# Fitting a helical minibinder to a bacterial cobalamin adenosyltransferase

The site on this bacterial cobalamin adenosyltransferase mixes oily and charged chemistry. Phenylalanines and aliphatic side chains lie close to acidic residues and loops with exposed backbone groups. A binder has to cover the hydrophobic surface without burying polar atoms that then have no partner.

Target sequence: MSAPTFAPPTVSAALARTLLDTAVAASEVHGQASAIAVVDNSGVLKGFVRMDGAALLTVQIAQDKAYTAASFGLATHEWHDFIKDDAPLADGIVHTSRLVVFGGGYPIRVGGAVVGGIGVSGGHYSDDMKIATAALADAGYPA

Starting minibinder, 80 residues: SSEAMRKRLKEILAALKEHAAALESGKPSEVERAQILTEVRVYMGEFQDASKDPDLSEENKSLLEQIKRVRRLIVKLFLQ

Predicted starting complex, target first:
């Protein structure tokens, strides 16, 4: 592979809108007001919604969860186990801007390819995880 | 099935090792490294909670640990 350019698949605006809608619906079922972000395959914001009542800090956290998950295709809750036994990595990587190592961010996968990331923030990260995974499943792209 | 999982884990491990070797060689250009990252992301999250399954065979446990180590190596190679 020595081509000067390449064109990896990225999440469409249509799928991003669907994911925002399924995440809002799942958040309502859970009784949680959430911020929800979708980023493309380069980590750039593709879609965002802040439900009424979602706390100010959740706005940036949702975006950082989506970004983190898209970066290496690793869900945000998996980062803790991934790094805990490698002290130089754990000590260095948590100072990286935008890295979130607690749950609520997932890669968006279509046919195995990571096409973006979704992040949900609004409550405890275990509830954020339930909402994000329900959103993905309801959109037809389960985690 | 445990055998289907083993086959897929071996595929993941082989792909990740190949990418790690390429990155370690220092030969890939910046564009080629970006292509490698795109390909690597396919293999980074699969079986994310499988290590918690108490019924894993010893071979699948070993493959998952090897995969985890290679995933960490790849991340470090992109951060240096």
């Amino acid at each position: 592979m020595s081509a000067p350019t390449f064109a990896p698949p990225t999440v469409s605006a249509a799928l991003a809108r669907t994911l925002l809608d399924t995440a809002v619906a799942a958040s309502e079922v859970h009784g949680q007001a959430s911020a929800i972000a979708v980023v493309d395959n380069s980590g750039v914001l593709k879609g965002f919604v802040r439900m009424d009542g979602a706390a100010l800090l959740t706005v940036q956290i949702a975006q950082d969860k989506a970004y983190t998950a898209a970066s290496f295709g690793l869900a945000t809750h998996e980062w803790h186990d991934f790094i805990k036994d490698d002290a130089p990595l754990a000590d260095g990587i948590v100072h990286t801007s935008r890295l979130v190592v607690f749950g609520g961010g997932y890669p968006i996968r279509v046919g195995g390819a990571v096409v973006g990331g979704i992040g949900v923030s609004g409550g405890h990260y275990s509830d954020d995880m339930k909402i994000a995974t329900a959103a993905l499943a309801d959109a037809g792209y389960p985690a | 099935s445990s055998e289907a999982m083993r086959k897929r884990l071996k595929e993941i491990l082989a792909a990740l090792k190949e990418h790690a070797a390429a990155l370690e060689s220092g030969k890939p250009s910046e564009v080629e490294r970006a292509q490698i990252l795109t390909e690597v992301r396919v293999y980074m999250g699969e079986f994310q909670d499988a290590s918690k399954d108490p019924d894993l065979s010893e071979e699948n446990k070993s493959l998952l640990e090897q995969i985890k180590r290679v995933r960490r190596l790849i991340v470090k190679l992109f951060l240096q």

All structures and outcomes here were computational predictions, and none came from an assay. Each mutant was built from and compared with the working design, the best binder up to that point. Edits always refer to the binder, whose second and third helices faced the target.

## 1. V31->L, E32->N, T38->E

With V31->L, E32->N and T38->E, the binder was predicted to bind far less avidly. These second-helix positions had faced the target's N-terminal segment: V31 against F6, E32 against M1 and S2, and T38 grazing F6 and P8. The mutant could not be placed reliably, and no single edit could be blamed.

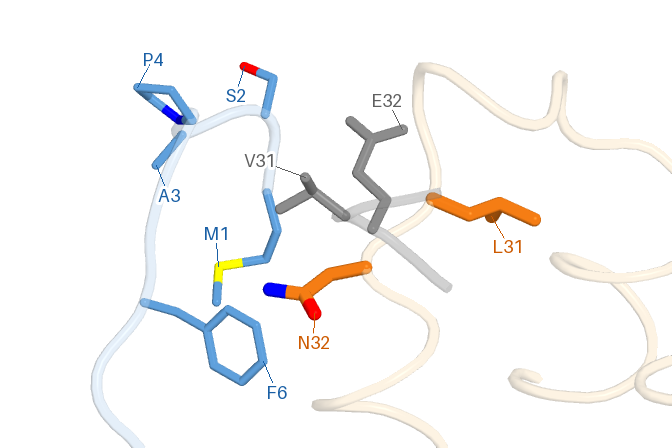
V31->L and E32->N, overlaid on the earlier pose near target M1, S2 and F6, with old side chains gray, new ones orange and target residues blue. Throughout, dashed lines are the polar contacts of just the one model drawn; the text goes by what most predictions agree on, which may be fewer bonds.

## 2. L37->W, R41->Q, R71->K

Carrying L37->W, R41->Q and R71->K, the modelled complex appeared much less stable, with no dependable binding mode. L37 had rested on target F72, and R71 on target F82. R41 had hydrogen-bonded to the backbone of target N41 and A70 while lying against S71, F72 and V114. Glutamine may have lacked the necessary reach, though its effect was not isolated.

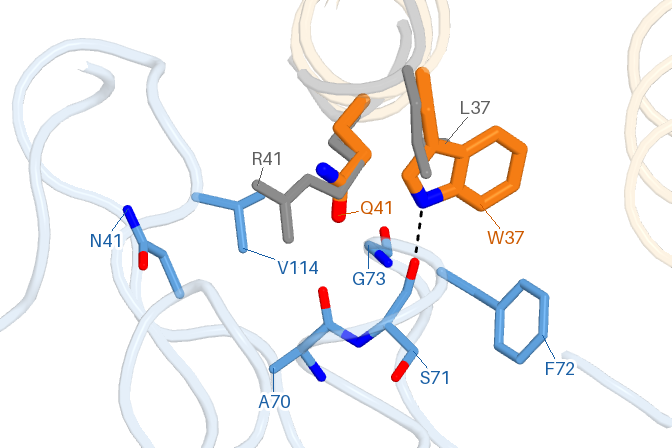
R41->Q and L37->W near target N41, A70 and F72.

## 3. K76->R

When K76->R was introduced, predicted binding stayed about the same. Arginine preserved lysine's salt bridge to target D86 and its contact with target L89, which binder V75 now also touched. Either long, positive side chain apparently served, and the working design kept lysine.

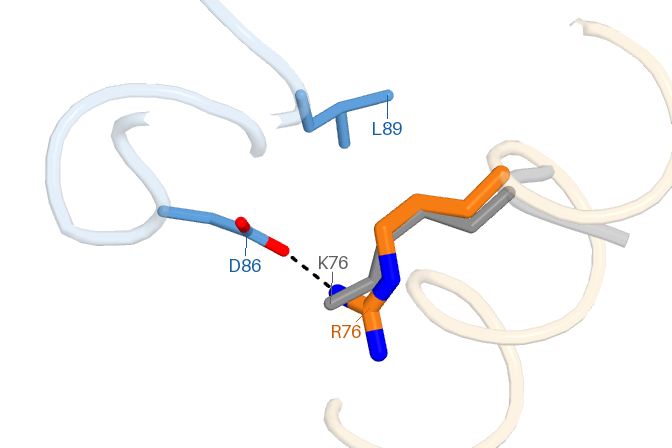
K76->R beside target D86 and L89.

## 4. R41->Y

According to the prediction, R41->Y made the binder far worse at holding the target, leaving its position uncertain. Arginine offers hydrogen-bond donors at the end of a flexible stem, well suited to backbone carbonyls such as those of target N41 and A70. A rigid phenol probably could not reproduce that arrangement.

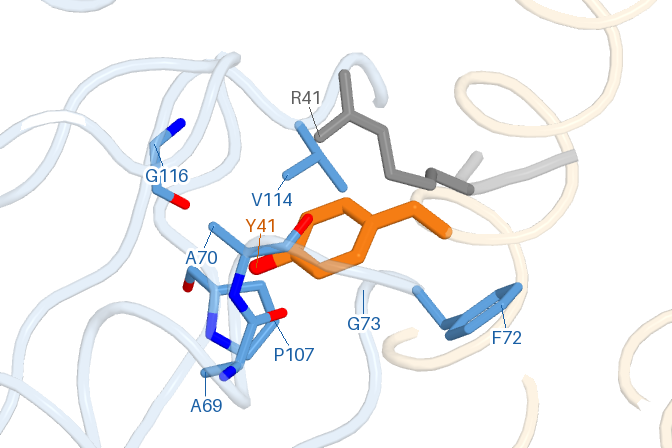
R41->Y, overlaid on the earlier pose near target A70, F72 and V114.

## 5. L79->I

L79->I gave no real change in predicted binding. Both isomers leaned on target I93, suggesting that this hydrophobic contact was indifferent to where the side chain branched. Leucine stayed.

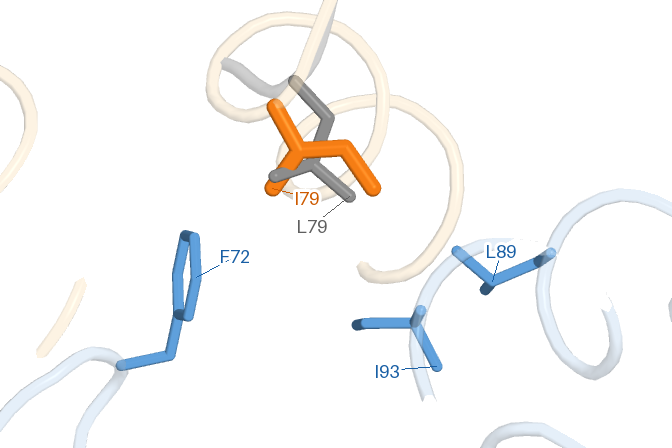
L79->I with target F72, L89 and I93.

## 6. A4->E, Q35->R, R72->H

With A4->E, Q35->R and R72->H, the modelled binder held the target about as firmly as before. Position 4 made no lasting contact either way, and R35 lay against target F6 as glutamine had. H72 kept the contact with target F82 and the hydrogen bond to its backbone, but lost the salt bridge to D85. That bridge seemed dispensable, unless another edit compensated. None of these edits was kept.

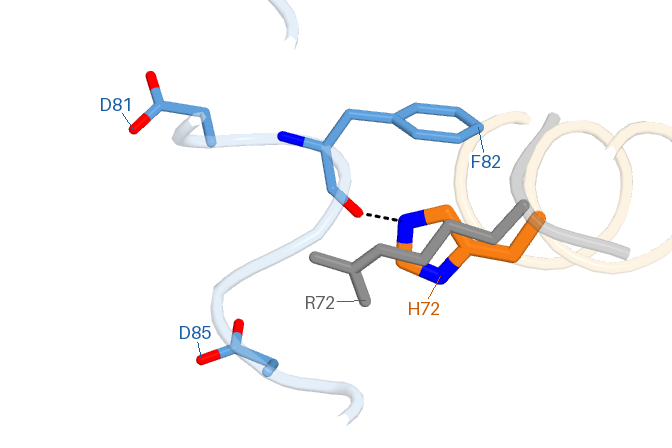
R72->H near target D81, F82 and D85.

## 7. V31->G, L37->F, Q48->N

With V31->G, L37->F and Q48->N, the binder was expected to bind less avidly, and its placement was unclear. Glycine removed the side chain that met target F6, phenylalanine added bulk by target F72, and asparagine shortened the reach toward target E78. Any of these could have contributed.

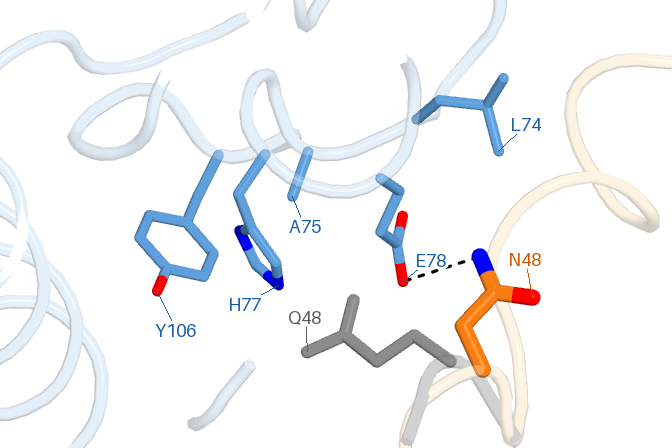
Q48->N near target L74 and E78.

## 8. E32->L, R41->A, R72->M

Carrying E32->L, R41->A and R72->M, the complex appeared far less stable in the prediction, without a trustworthy pose. Alanine could not supply R41's side-chain hydrogen bonds, a plausible cause given the tyrosine result. However, the mutant also altered the contact with target S2 and removed R72's charge beside target D85.

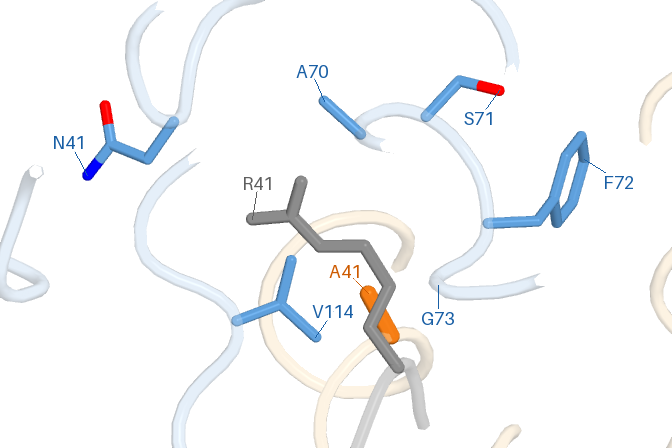
R41->A near target N41, A70 and F72.

## 9. Q35->E, L37->Y, R41->L

When Q35->E, L37->Y and R41->L were introduced, predicted binding weakened sharply and no clear pose emerged. Leucine could mimic arginine's oily stem but not its polar tip. The new charge by target F6 and the larger ring by target F72 may have added to the loss.

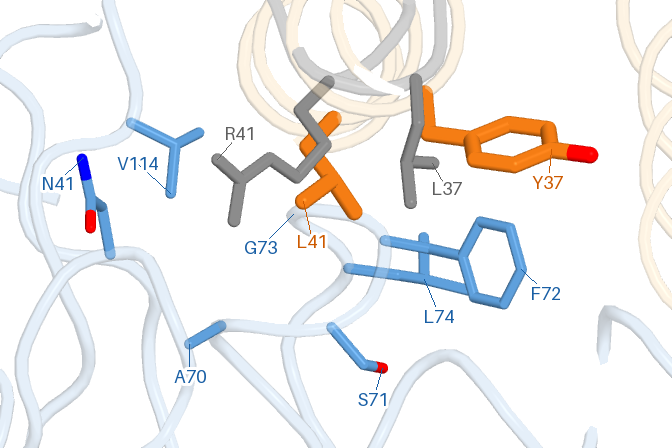
R41->L and L37->Y, overlaid on the earlier pose near target N41, A70 and F72.

## 10. E32->L, E39->T, Q48->R

E32->L, E39->T and Q48->R made the binder much worse at holding the target, according to the prediction. E32 had touched target M1 and S2, Q48 had touched target E78, and E39 had no persistent partner. Arginine near E78 looked attractive on charge alone, but without a reliable pose or separate edits, its effect remained unknown.

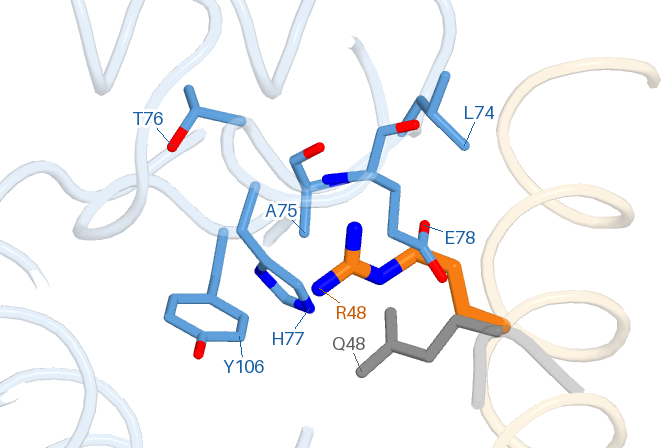
Q48->R, overlaid on the earlier pose near target L74 and E78.

## 11. K68->P

K68->P gave a far worse predicted binder, with no settled orientation. Lysine had hydrogen-bonded to the backbone of target D81. Proline removed that bond and, lacking an amide hydrogen, probably also distorted the binder's third helix.

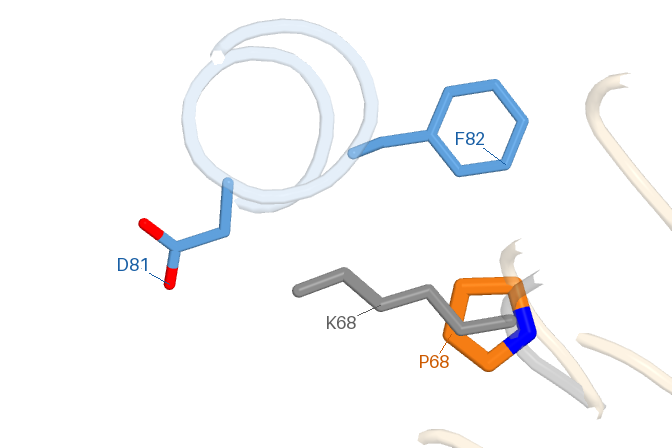
K68->P, overlaid on the earlier pose near target D81 and F82.

## 12. F78->W

With F78->W, the modelled binder held the target much less firmly and could not be positioned with confidence. F78 had lain against target F72, as had binder L37, R41, M44 and V75. The larger indole probably did not fit this crowded cluster.

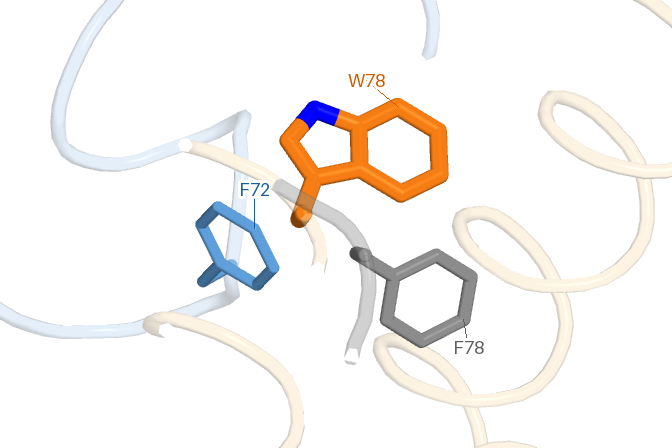
F78->W beside target F72.

## 13. Q35->R, L37->R, V75->S

With Q35->R, L37->R and V75->S, the binder was predicted to bind far less avidly, and its pose was undefined. Q35->R had been tolerated in mutant 6, so suspicion fell on the other edits. They put a charge and a hydroxyl where hydrocarbon had covered target F72 and, in V75's case, F82.

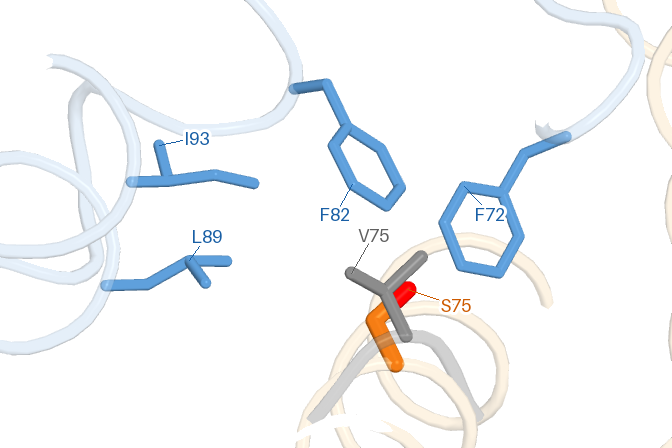
V75->S, overlaid on the earlier pose near target F72 and F82.

## 14. T38->W

Carrying T38->W, the computed complex appeared much less stable and lacked a convincing geometry. Threonine had only brushed target F6 and P8. That light contact did not necessarily mean spare room, and tryptophan may have crowded the target's N-terminal segment.

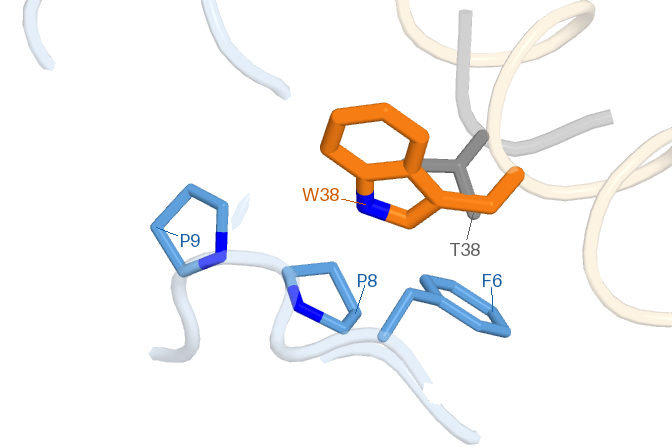
T38->W near target F6, P8 and P9.

## 15. K68->N

When K68->N was introduced, predicted binding improved, and this mutant became the working design. Asparagine lost the bond to target D81 and found no regular partner. Elsewhere, binder Q48 gained a hydrogen bond to target E78, and binder D49 no longer sat near that like charge. Binder L79 gained contact with target F72 while M44 lost it. The benefit may have come from this resettling, since the contacts at position 68 did not explain it.

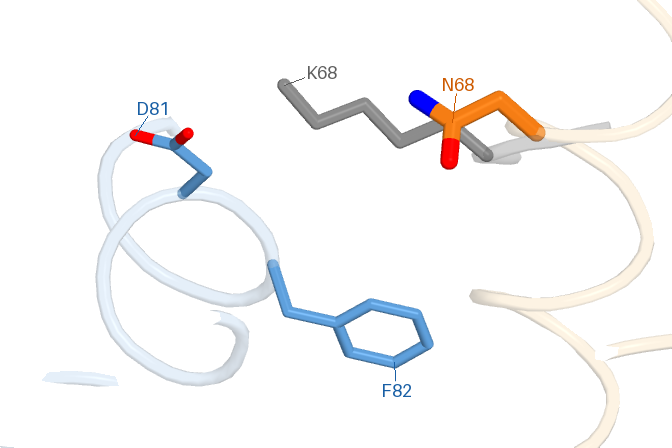
K68->N near target D81 and F82.

## 16. H19->A, R71->L, R72->Q

According to the prediction, H19->A, R71->L and R72->Q made the binder better at holding the target, and all were carried forward. Position 19 stayed out of contact. L71 met target F82 as arginine had, now with a purely hydrophobic side chain. R72 had been bonding to the backbone of target D81; Q72 instead hydrogen-bonded to the F82 backbone and to D85, and touched F82 and L89.

Binder M44 gained contacts with target F72 and F82. Binder Q48 traded its bond to target E78 for contact with L74, and binder L79 left target F72. Better coverage of F82 was a plausible explanation, though no edit could take individual credit.

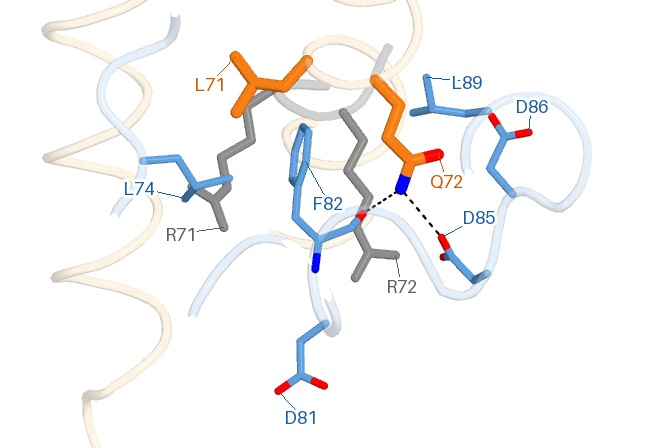
R72->Q and R71->L near target F82, D85 and L89.

## 17. E32->T

E32->T gave a worse predicted binder and was dropped. Threonine kept the hydrogen bond that glutamate now made to target S2, but no longer nestled against that residue. Glutamate's extra length apparently mattered, and threonine's lower helix propensity may also have counted.

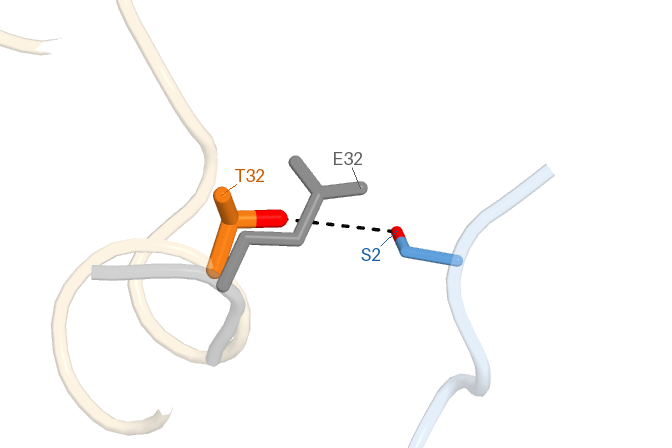
E32->T beside target S2.

## 18. N68->K

With N68->K, the modelled binder held the target far more firmly, and this became the working design. Asparagine had only skimmed target F82 and D85. Lysine regained its hydrogen bond to the target's D81 backbone, and now also lay against F82 and formed a salt bridge with D85.

This reversed the edit in mutant 15, but among different neighbours. At the start, binder R72 had paired with target D85. Replacing R71 and R72 with neutral residues probably eased local repulsion and left D85 available to lysine.

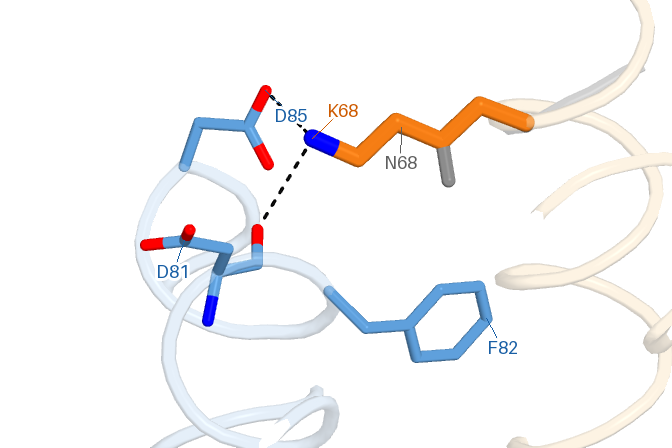
N68->K with target D81, F82 and D85.

## 19. V42->I

With V42->I, the binder was predicted to bind about as before. The contact shifted from target G112 to the adjacent A113, so the extra carbon seemed merely to exchange partners. Valine stayed.

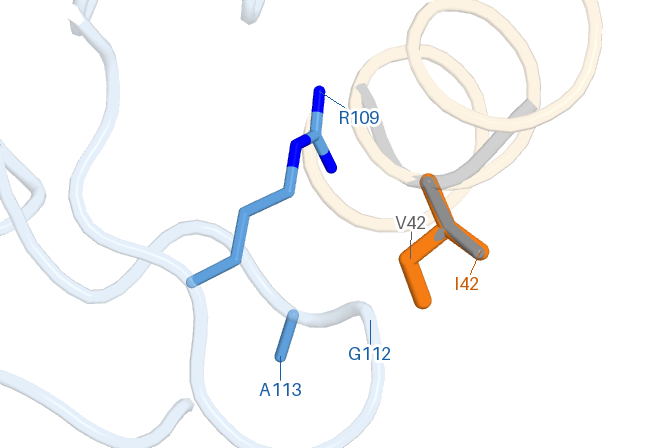
V42->I near target R109, G112 and A113.

## What this target wants

The best design was mutant 18, which differed from the start by H19->A, R71->L and R72->Q. It was predicted to bind far better, with a confidently modelled interface.

Final sequence: SSEAMRKRLKEILAALKEAAAALESGKPSEVERAQILTEVRVYMGEFQDASKDPDLSEENKSLLEQIKRVLQLIVKLFLQ

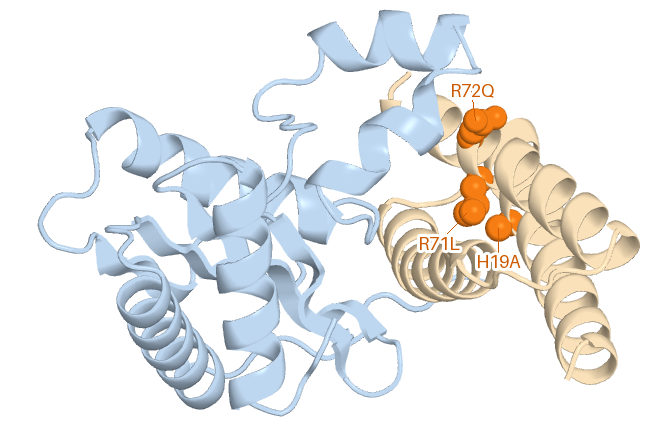
The final complex, with the target pale blue, the binder pale orange and side chains that differ from the start as orange spheres.

The predictions favored arginine at binder position 41, reaching the backbone of target N41 and A70; every mutant that replaced it fared far worse. They favored a snug hydrophobic cover over target F72 and F82, supplied by binder L37, M44, L71, V75 and F78, with leucine or isoleucine at 79 against target I93.

Along the target's acidic edge, they favored lysine at 68 for D81 and D85, provided it was accompanied by the neutral L71 and Q72, and lysine or arginine at 76 for D86. Binder K52 also paired with target E78 in the final model. At the target's N-terminus, binder V31, A34 and Q35 covered F6, and glutamate was preferred to threonine at 32.

The predictions argued against tryptophan at 38 or 78 and proline at 68 and, less certainly, against polar replacements at 37 and 75. Above all, they favored choosing each charge with its neighbours in mind, since lysine at 68 lost to asparagine in one setting and far outperformed it in another.